# Reshaping a nanobody against an archaeal TrmB domain protein

The starting design is a 122-residue nanobody that rests on a largely helical face of its target, an archaeal protein containing the N-terminal domain of the transcription regulator TrmB. All structures and binding effects described here are computed, not measured.

Target sequence: MDSKIENDLISEIHLNPIQTKVYLLVTCYGKMTPQTISEKLKISLDDAHTAAKDLMNLGAFIDISETEFEAMHPRFTVVNMYRRMCERENIEFKRNKIVDSIGVILEKPYDDARTK

Starting nanobody: DVQLVESGGGLVQAGGSLRLSCAASGFTKDDYNLYWGRQAPGKGREWVSGIPDLLEIIAYASSVKGRFTISRDNAKNTLYLQMNNLKPEDTALYYCARLGLDPTKYKDIKYWGQGTQVTVSS

Predicted starting complex, target first:
């Protein structure tokens, strides 16, 4: 199940593996600093920070402060990232049921992480 | 020149309602990803709600789900946020923002409004 979501993010939205893991971590666990991302994923601080900024430009994250990132809601963010992939690669943007289902599946962990 | 102008904020008692508007102008395209954010005093920015493109999928932050309703009038190029059953914790500067970044242009996030203050008294 979890590997299917990762595979779909890579195949349908063309995230790279690090972006995929960072996107899922912050979406499912709540706002984080690049240092916390680096520690949890066992990647360099530079890679964590770069991925977080990439996800911001892809329409998935916002910067809460100079050092902390938060994911917007996954039903919104998967569509944003998919649209930007389509624009970048000259693919017609239209409804993609696989992309939409990622957002639906991630909604509960996203909400649970933010309601305590 | 891209402009986002929020309006509709004010002082309201808990349990009350407000409707925020975000008028968009200066855009050369009619298809924008707009969202509402807010920032309470002394706190970081919080995403509130967005409508991705023209799809039927609408999403809300868990703190506002069931109380806030986002809508868009494409003919007027205006985004709305209907806020019902307001609580003191909803007190914030509310702003609309655009994901109008060129996918090749990193970090150029200049498309948000000045905001409209919402103050909810207990």
């Amino acid at each position: 199940m979890d590997s299917k979501i990762e595979n779909d993010l890579i195949s349908e939205i063309h995230l790279n593996p690090i972006q995929t893991k960072v996107y899922l971590l912050v979406t499912c666990y709540g706002k984080m600093t690049p240092q916390t991302i680096s520690e949890k994923l066992k990647i360099s601080l530079d890679d964590a920070h770069t991925a977080a900024k990439d996800l911001m430009n892809l329409g998935a994250f916002i910067d809460i402060s100079e050092t902390e990132f938060e994911a917007m809601h996954p039903r919104f963010t998967v569509v944003n990232m998919y649209r930007r992939m389509c624009e970048r690669e000259n693919i017609e943007f239209k409804r993609n049921k696989i992309v939409d289902s990622i957002g639906v599946i991630l909604e509960k962990p996203y909400d649970d992480a933010r309601t305590k | 020149d891209v402009q986002l102008v929020e309006s509709g904020g004010g002082l309201v008692q808990a349990g009350g309602s407000l409707r925020l508007s975000c008028a968009a102008s200066g855009f050369t395209k009619d298809d924008y990803n707009l969202y509402w954010g807010r920032q309470a005093p002394g706190k970081g920015r919080e995403w509130v709600s967005g409508i991705p493109d023209l799809l039927e999928i609408i999403a809300y932050a868990s703190s506002v789900k069931g109380r806030f309703t986002i809508s868009r009038d494409n003919a007027k190029n205006t985004l709305y946020l209907q806020m019902n059953n307001l609580k003191p914790e909803d007190t914030a500067l509310y702003y609309c923002a655009r994901l109008g970044l060129d996918p090749t242009k990193y970090k150029d996030i200049k498309y948000w409004g000045q905001g409209t203050q919402v103050t909810v008294s207990s």

Numbering runs sequentially along each chain, without an antibody scheme. The nanobody's Y35 and W47 cover the target's M72 and F76, while CDR1 and CDR2 meet target R83 and CDR3 reaches target R84. The framework adds salt bridges, from R45 to target D63 and from K65 to target E107 and D111.

Every mutation is in the nanobody, and each variant is compared with the parent sequence, the best design up to that point.

## D53→Y and Y106→E

What happens when D53, salt-bridged to target R83, becomes tyrosine, and Y106, against target K53 and N57, becomes glutamate? Predicted affinity hardly moves, so the parent sequence stays. Y53 lies against target R83 and F93, perhaps offsetting the lost contacts, while E106 finds no lasting partner.

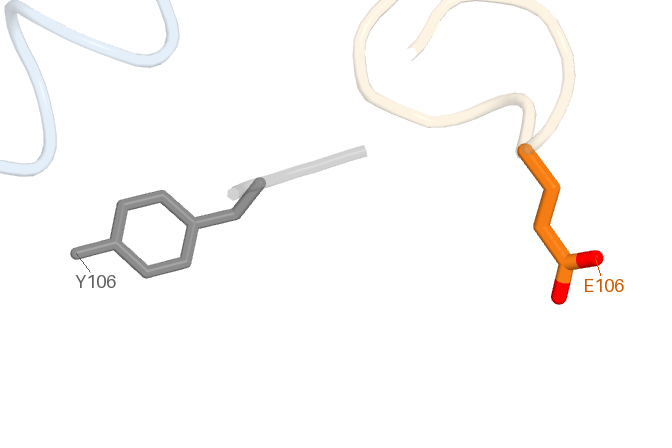
Y106→E, with the old binder overlaid on the new pose, the old side chain gray, the new orange, and no target residue (blue in other close-ups) near enough to draw. Only one of the repeated predictions is pictured each time, with dashes for its possible hydrogen bonds; a bond that most other predictions lack is treated as absent in the text.

## N33→D

N33 in CDR1 hydrogen-bonds to target N80 and R83; how does aspartate compare? By the model, it is about as likely to bind, and it is not kept. A salt bridge to target R83 replaces the hydrogen bonds, apparently an even trade.

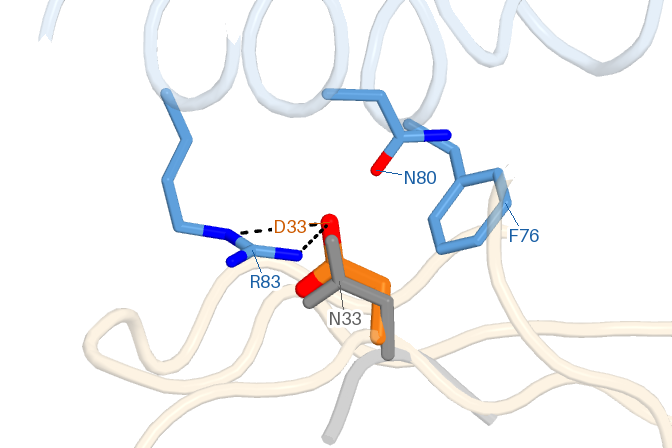
N33→D beside target F76, N80 and R83.

## Y35→F

Does Y35, resting on target M72 and F76, need its hydroxyl? With phenylalanine, predicted affinity is essentially unchanged, and tyrosine stays. F35 touches the same pair, suggesting that the ring does the work.

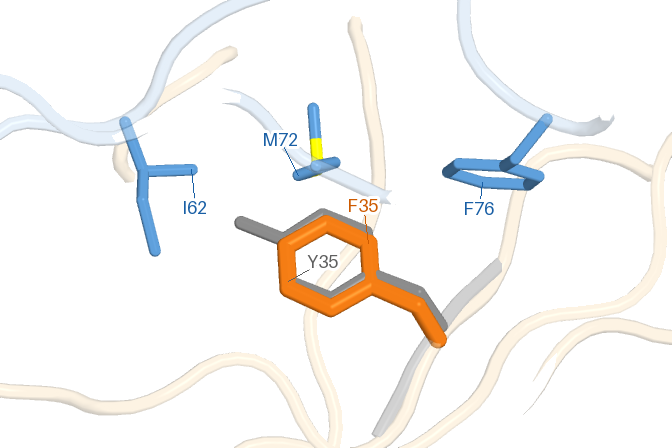
Y35→F with target I62, M72 and F76.

## P52→Q

What does glutamine do in place of CDR2's P52, which sits against target F76 and V79? Predicted affinity increases sharply, and Q52 enters the parent sequence. It contacts target V79 and F93, while the binder's L101 settles against target R83. The longer side chain probably spans this surface better.

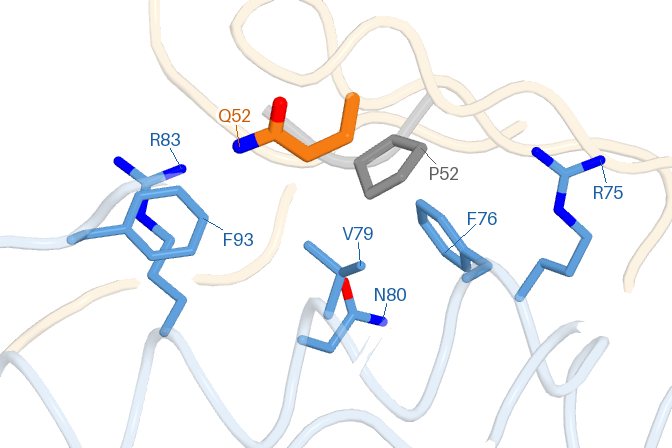
P52→Q among target F76, V79, R83 and F93.

## K110→H

K110 in CDR3 only grazes target F61 and I62; what follows if it becomes histidine? This variant is expected to be a stronger binder, and H110 is carried forward. It hydrogen-bonds to the backbone of target M56, perhaps because a compact ring positions its nitrogen more precisely than flexible lysine can.

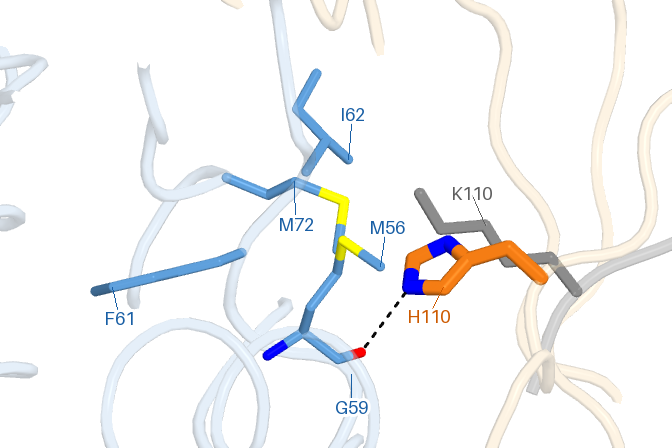
K110→H near target M56, F61 and I62.

## Q52→S

How does serine fare in place of Q52, which contacts target V79 and F93? Predicted affinity decreases. S52 only skims target F76 and V79 and seems too short to reach F93.

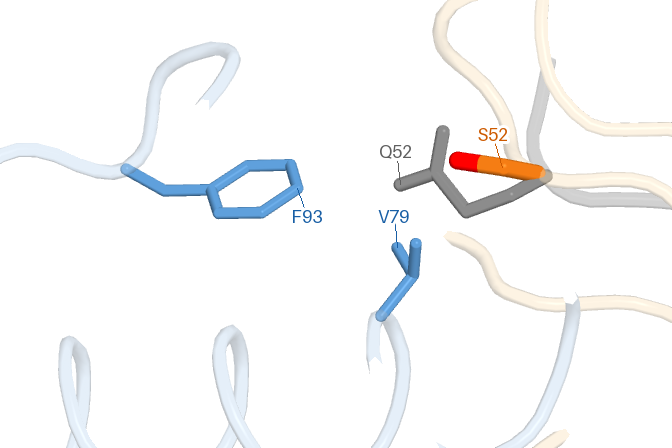
Q52→S with target V79 and F93.

## G100→T

G100 in CDR3 lightly brushes target R84; what if it becomes threonine? The model rates the variant less likely to bind. T100 makes no lasting contact, and the binder's P103 leaves target E87. The loop may depend on glycine's flexibility.

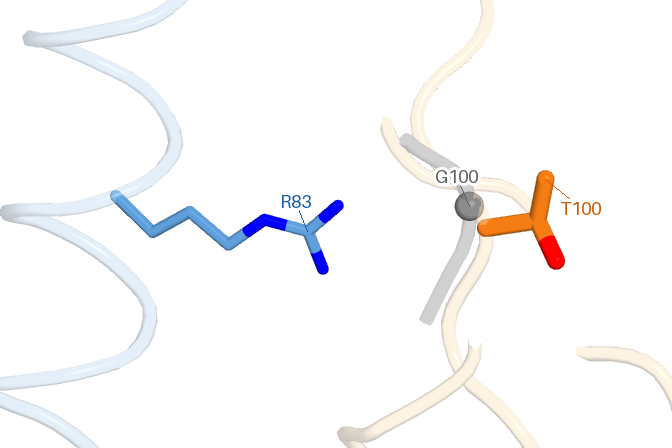
G100→T beside target R83.

## I109→L

Does it matter if I109, lying against target N57 and R84, becomes its isomer leucine? It does: predicted affinity decreases. Leucine touches the same two residues, so the contacts leave this result unexplained.

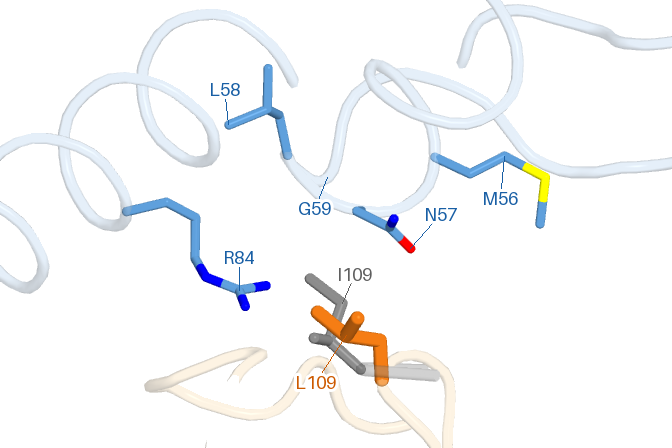
I109→L with target N57, G59 and R84.

## H110→W

What comes of exchanging H110, bonded to the backbone of target M56, for tryptophan? A much weaker binder is expected. W110 leans on target I62 and M72, but the hydrogen bond disappears, as does a backbone bond between binder R45 and target I64. The bulky ring may displace the neighboring interface.

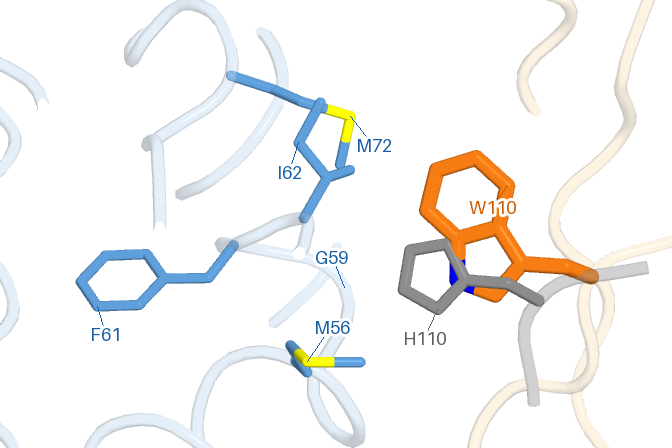
H110→W among target M56, I62 and M72.

## K107→N

K107 makes only glancing contact with target N57; does asparagine change anything? Predicted affinity holds about level, and lysine is retained. N107 has no steady partner, consistent with a peripheral position.

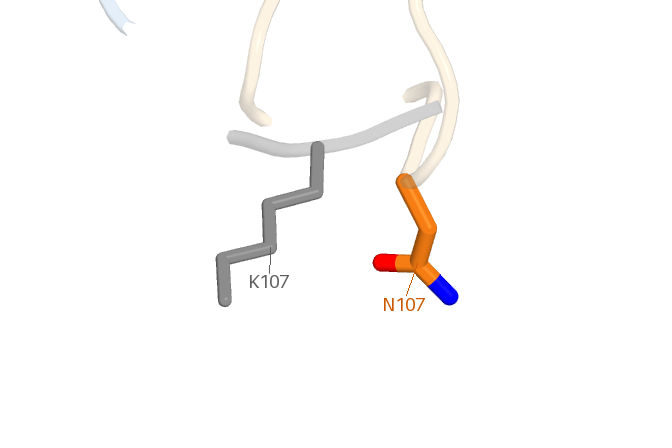
K107→N, with the old binder overlaid on the new pose and no target residue close enough to draw.

## I57→R

I57 in CDR2 rests against target R75; how does arginine behave there? Predicted affinity decreases steeply. R57 forms a salt bridge with target D100 but brings positive charge close to target R75 and R95, and that repulsion likely dominates.

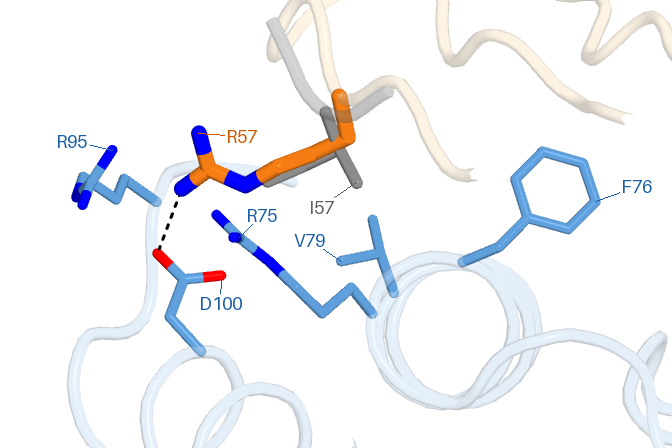
I57→R with target R75, R95 and D100.

## L55→E and D102→Q

L55 lies across target V79, F93, K94 and R95, while D102 just brushes target R84. What if they become glutamate and glutamine, respectively? The variant is less likely to bind, by the model. E55 pairs with target R95 but gives up the other packing and approaches the negative target D100; Q102 has no steady contact. Lost hydrophobic packing is a plausible cause, though neither mutation is tested alone.

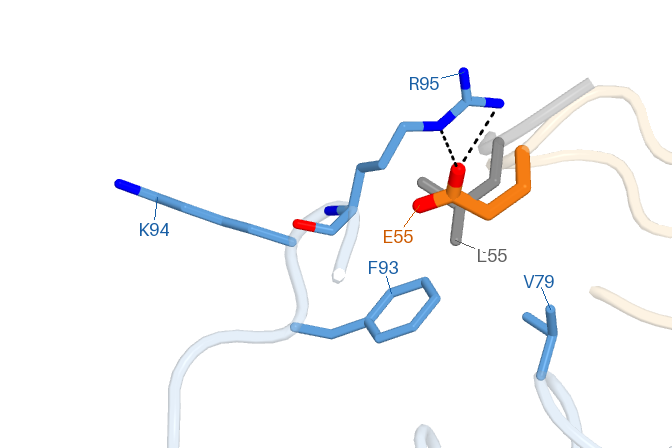
L55→E beside target V79, F93, K94 and R95.

## Y35→I and L99→Q

What happens with isoleucine for Y35, on target M72 and F76, plus glutamine for L99, on target G59 and N80? The result is expected to be a far weaker binder. I35 keeps only target F76, Q99 makes just marginal contacts, and binder W47 loses target F76. Two packing sites seem to loosen together.

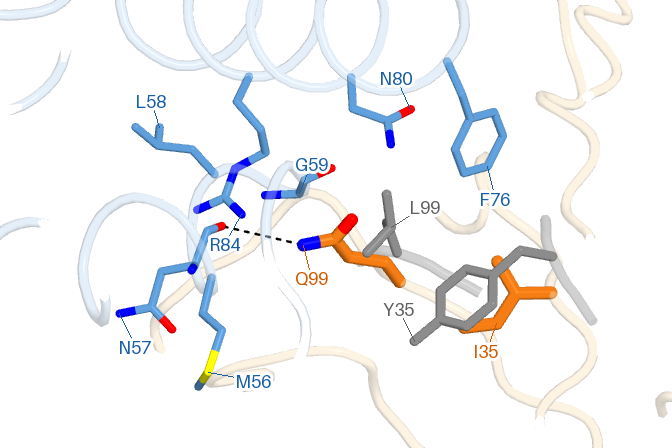
L99→Q and Y35→I with target G59, F76, N80 and R84.

## Y35→I

And if isoleucine alone replaces Y35 over target M72 and F76? Predicted affinity decreases, though less severely, suggesting that L99→Q adds its own cost in the pair. I35 reaches both target residues, yet binder W47 again loses target F76, hinting that the aromatic ring supports its neighbor.

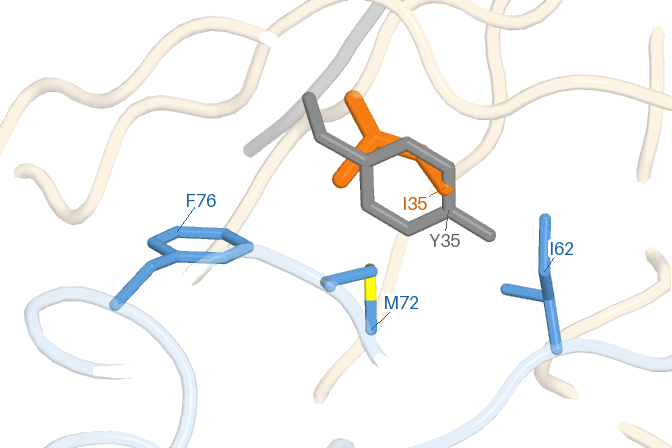
Y35→I near target I62, M72 and F76.

## L101→D and H110→Y

L101 leans on target R83, and H110 bonds to target M56; how do aspartate and tyrosine compare? The model finds binding less likely. D101 merely grazes target R84, while the new tyrosine bonds to the backbone of target F61 and contacts target I62 and M72. Losing either original interaction could be responsible.

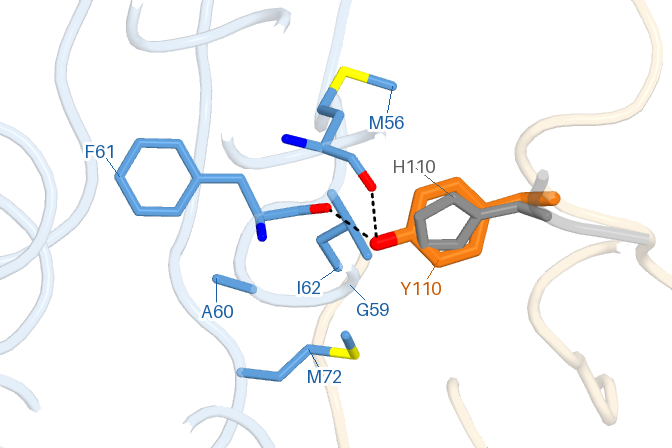
H110→Y among target M56, F61, I62 and M72.

## Y35→P

What does proline do in place of Y35 on target M72 and F76? Predicted affinity decreases greatly. P35 scarcely reaches target F76, and binder W47 loses it too. Besides removing the aromatic ring, proline may distort the strand beneath.

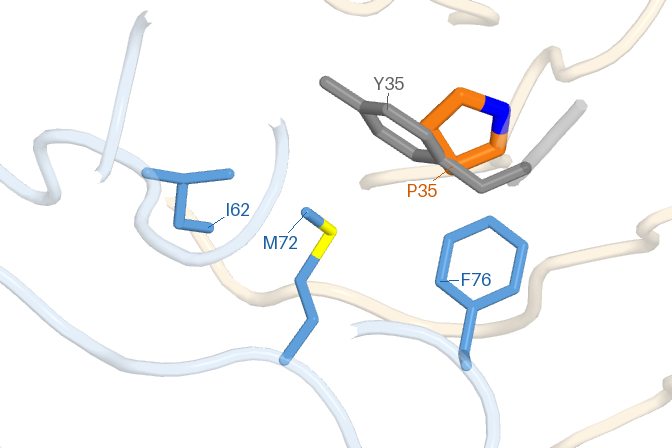
Y35→P with target I62, M72 and F76.

## L54→Y

L54 in CDR2 touches target F93; what is the effect of tyrosine? A weaker binder is expected. Y54 spreads over target V79, F93, K94 and R95 and bonds to the backbone of target N96, so its contacts offer no clear explanation. Touching more of the target is no guarantee of a better prediction.

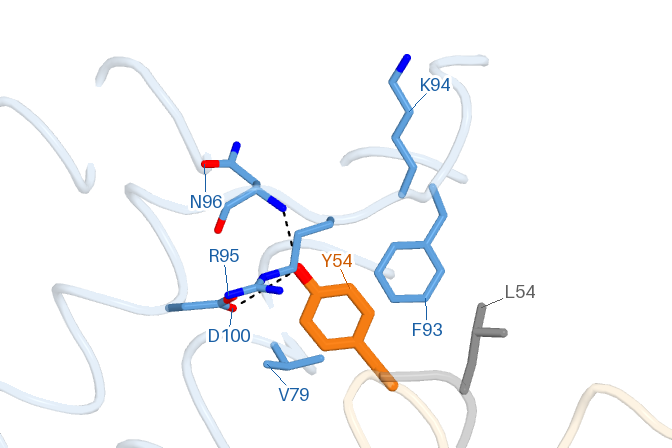
L54→Y beside target V79, F93, R95 and N96.

## Y35→L and Q52→M

How does the design respond when leucine replaces Y35, on target M72 and F76, and methionine replaces Q52, on target V79 and F93? By the model, it is much less likely to bind. L35 hardly reaches target M72, and M52 trades target F93 for N80. This fits a need for an aromatic residue at binder position 35, although either mutation may contribute.

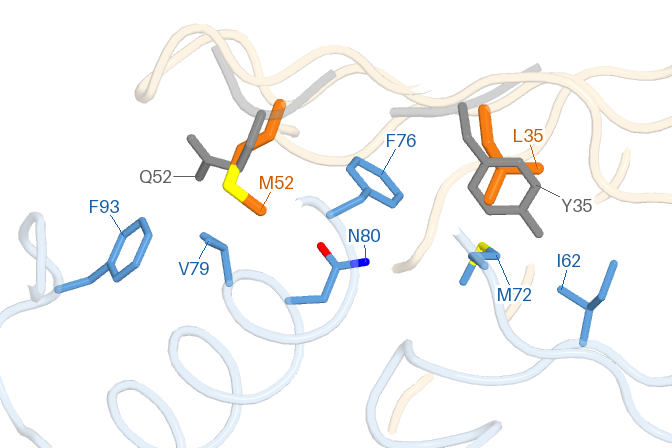
Q52→M and Y35→L with target M72, F76, V79, N80 and F93.

## K29→L and N33→D

K29 has no steady target contact, and N33 now hydrogen-bonds to target N80; what if they become leucine and aspartate? Predicted affinity increases, and both mutations are kept. D33 rests on target F76 and forms salt bridges with target R83 and R84, while L29 stays out of contact. Engaging both arginines may help, but N33→D alone is neutral in the starting design, so K29→L or the changed parent sequence could also matter.

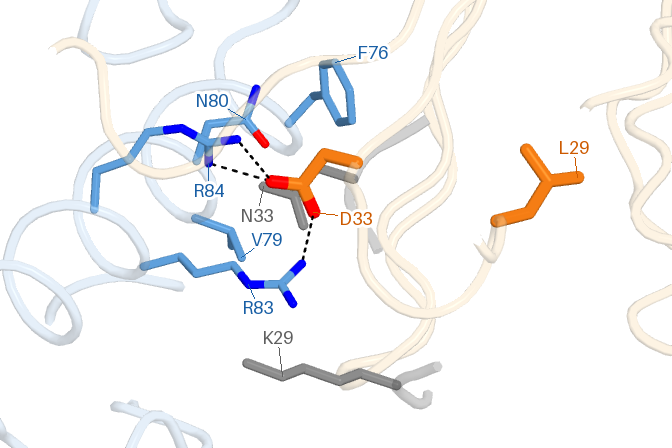
N33→D and K29→L with target F76, N80, R83 and R84.

## The design with K29→L, N33→D, P52→Q and K110→H

The best design of the series carries these four mutations. Its interface is modelled with confidence, and it is expected to be a much stronger binder than the start.

Final nanobody: DVQLVESGGGLVQAGGSLRLSCAASGFTLDDYDLYWGRQAPGKGREWVSGIQDLLEIIAYASSVKGRFTISRDNAKNTLYLQMNNLKPEDTALYYCARLGLDPTKYKDIHYWGQGTQVTVSS

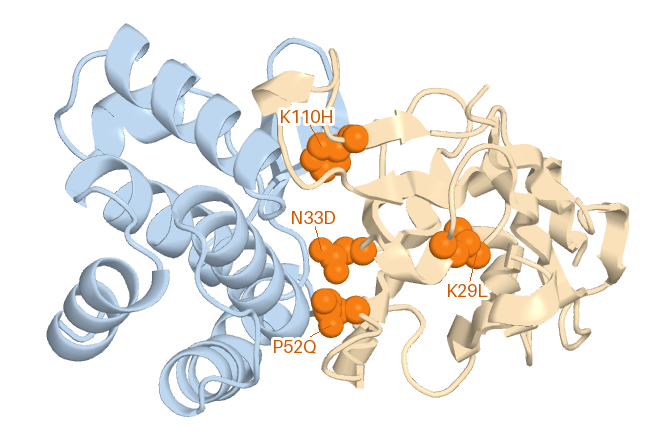
The final complex, with the target pale blue, the binder pale orange, and side chains that differ from the start as orange spheres.

## What this target wants

The predictions favor aromatic cover for the target's M72 and F76. Tyrosine or phenylalanine at binder position 35 supplies it alongside W47, and every variant with a nonaromatic residue at 35 fares worse.

In CDR2, they favor glutamine at 52, long enough to reach target F93, with aliphatic residues at 54, 55 and 57. In CDR3, they favor histidine at 110 facing the target's backbone, glycine at 100 and isoleucine at 109. Support for the binder's L55, L99 and L101 comes from paired mutations, as does support for L29 and for D33 facing target R83 and R84. The framework salt bridges from R45 and K65 remain in the final design but are untested.

The predictions argue against positive charge near target R75 and R95, a short side chain at binder position 52, and larger rings at binder positions 54 and 110. An added contact or salt bridge has to be weighed against the charges around it and the packing it displaces.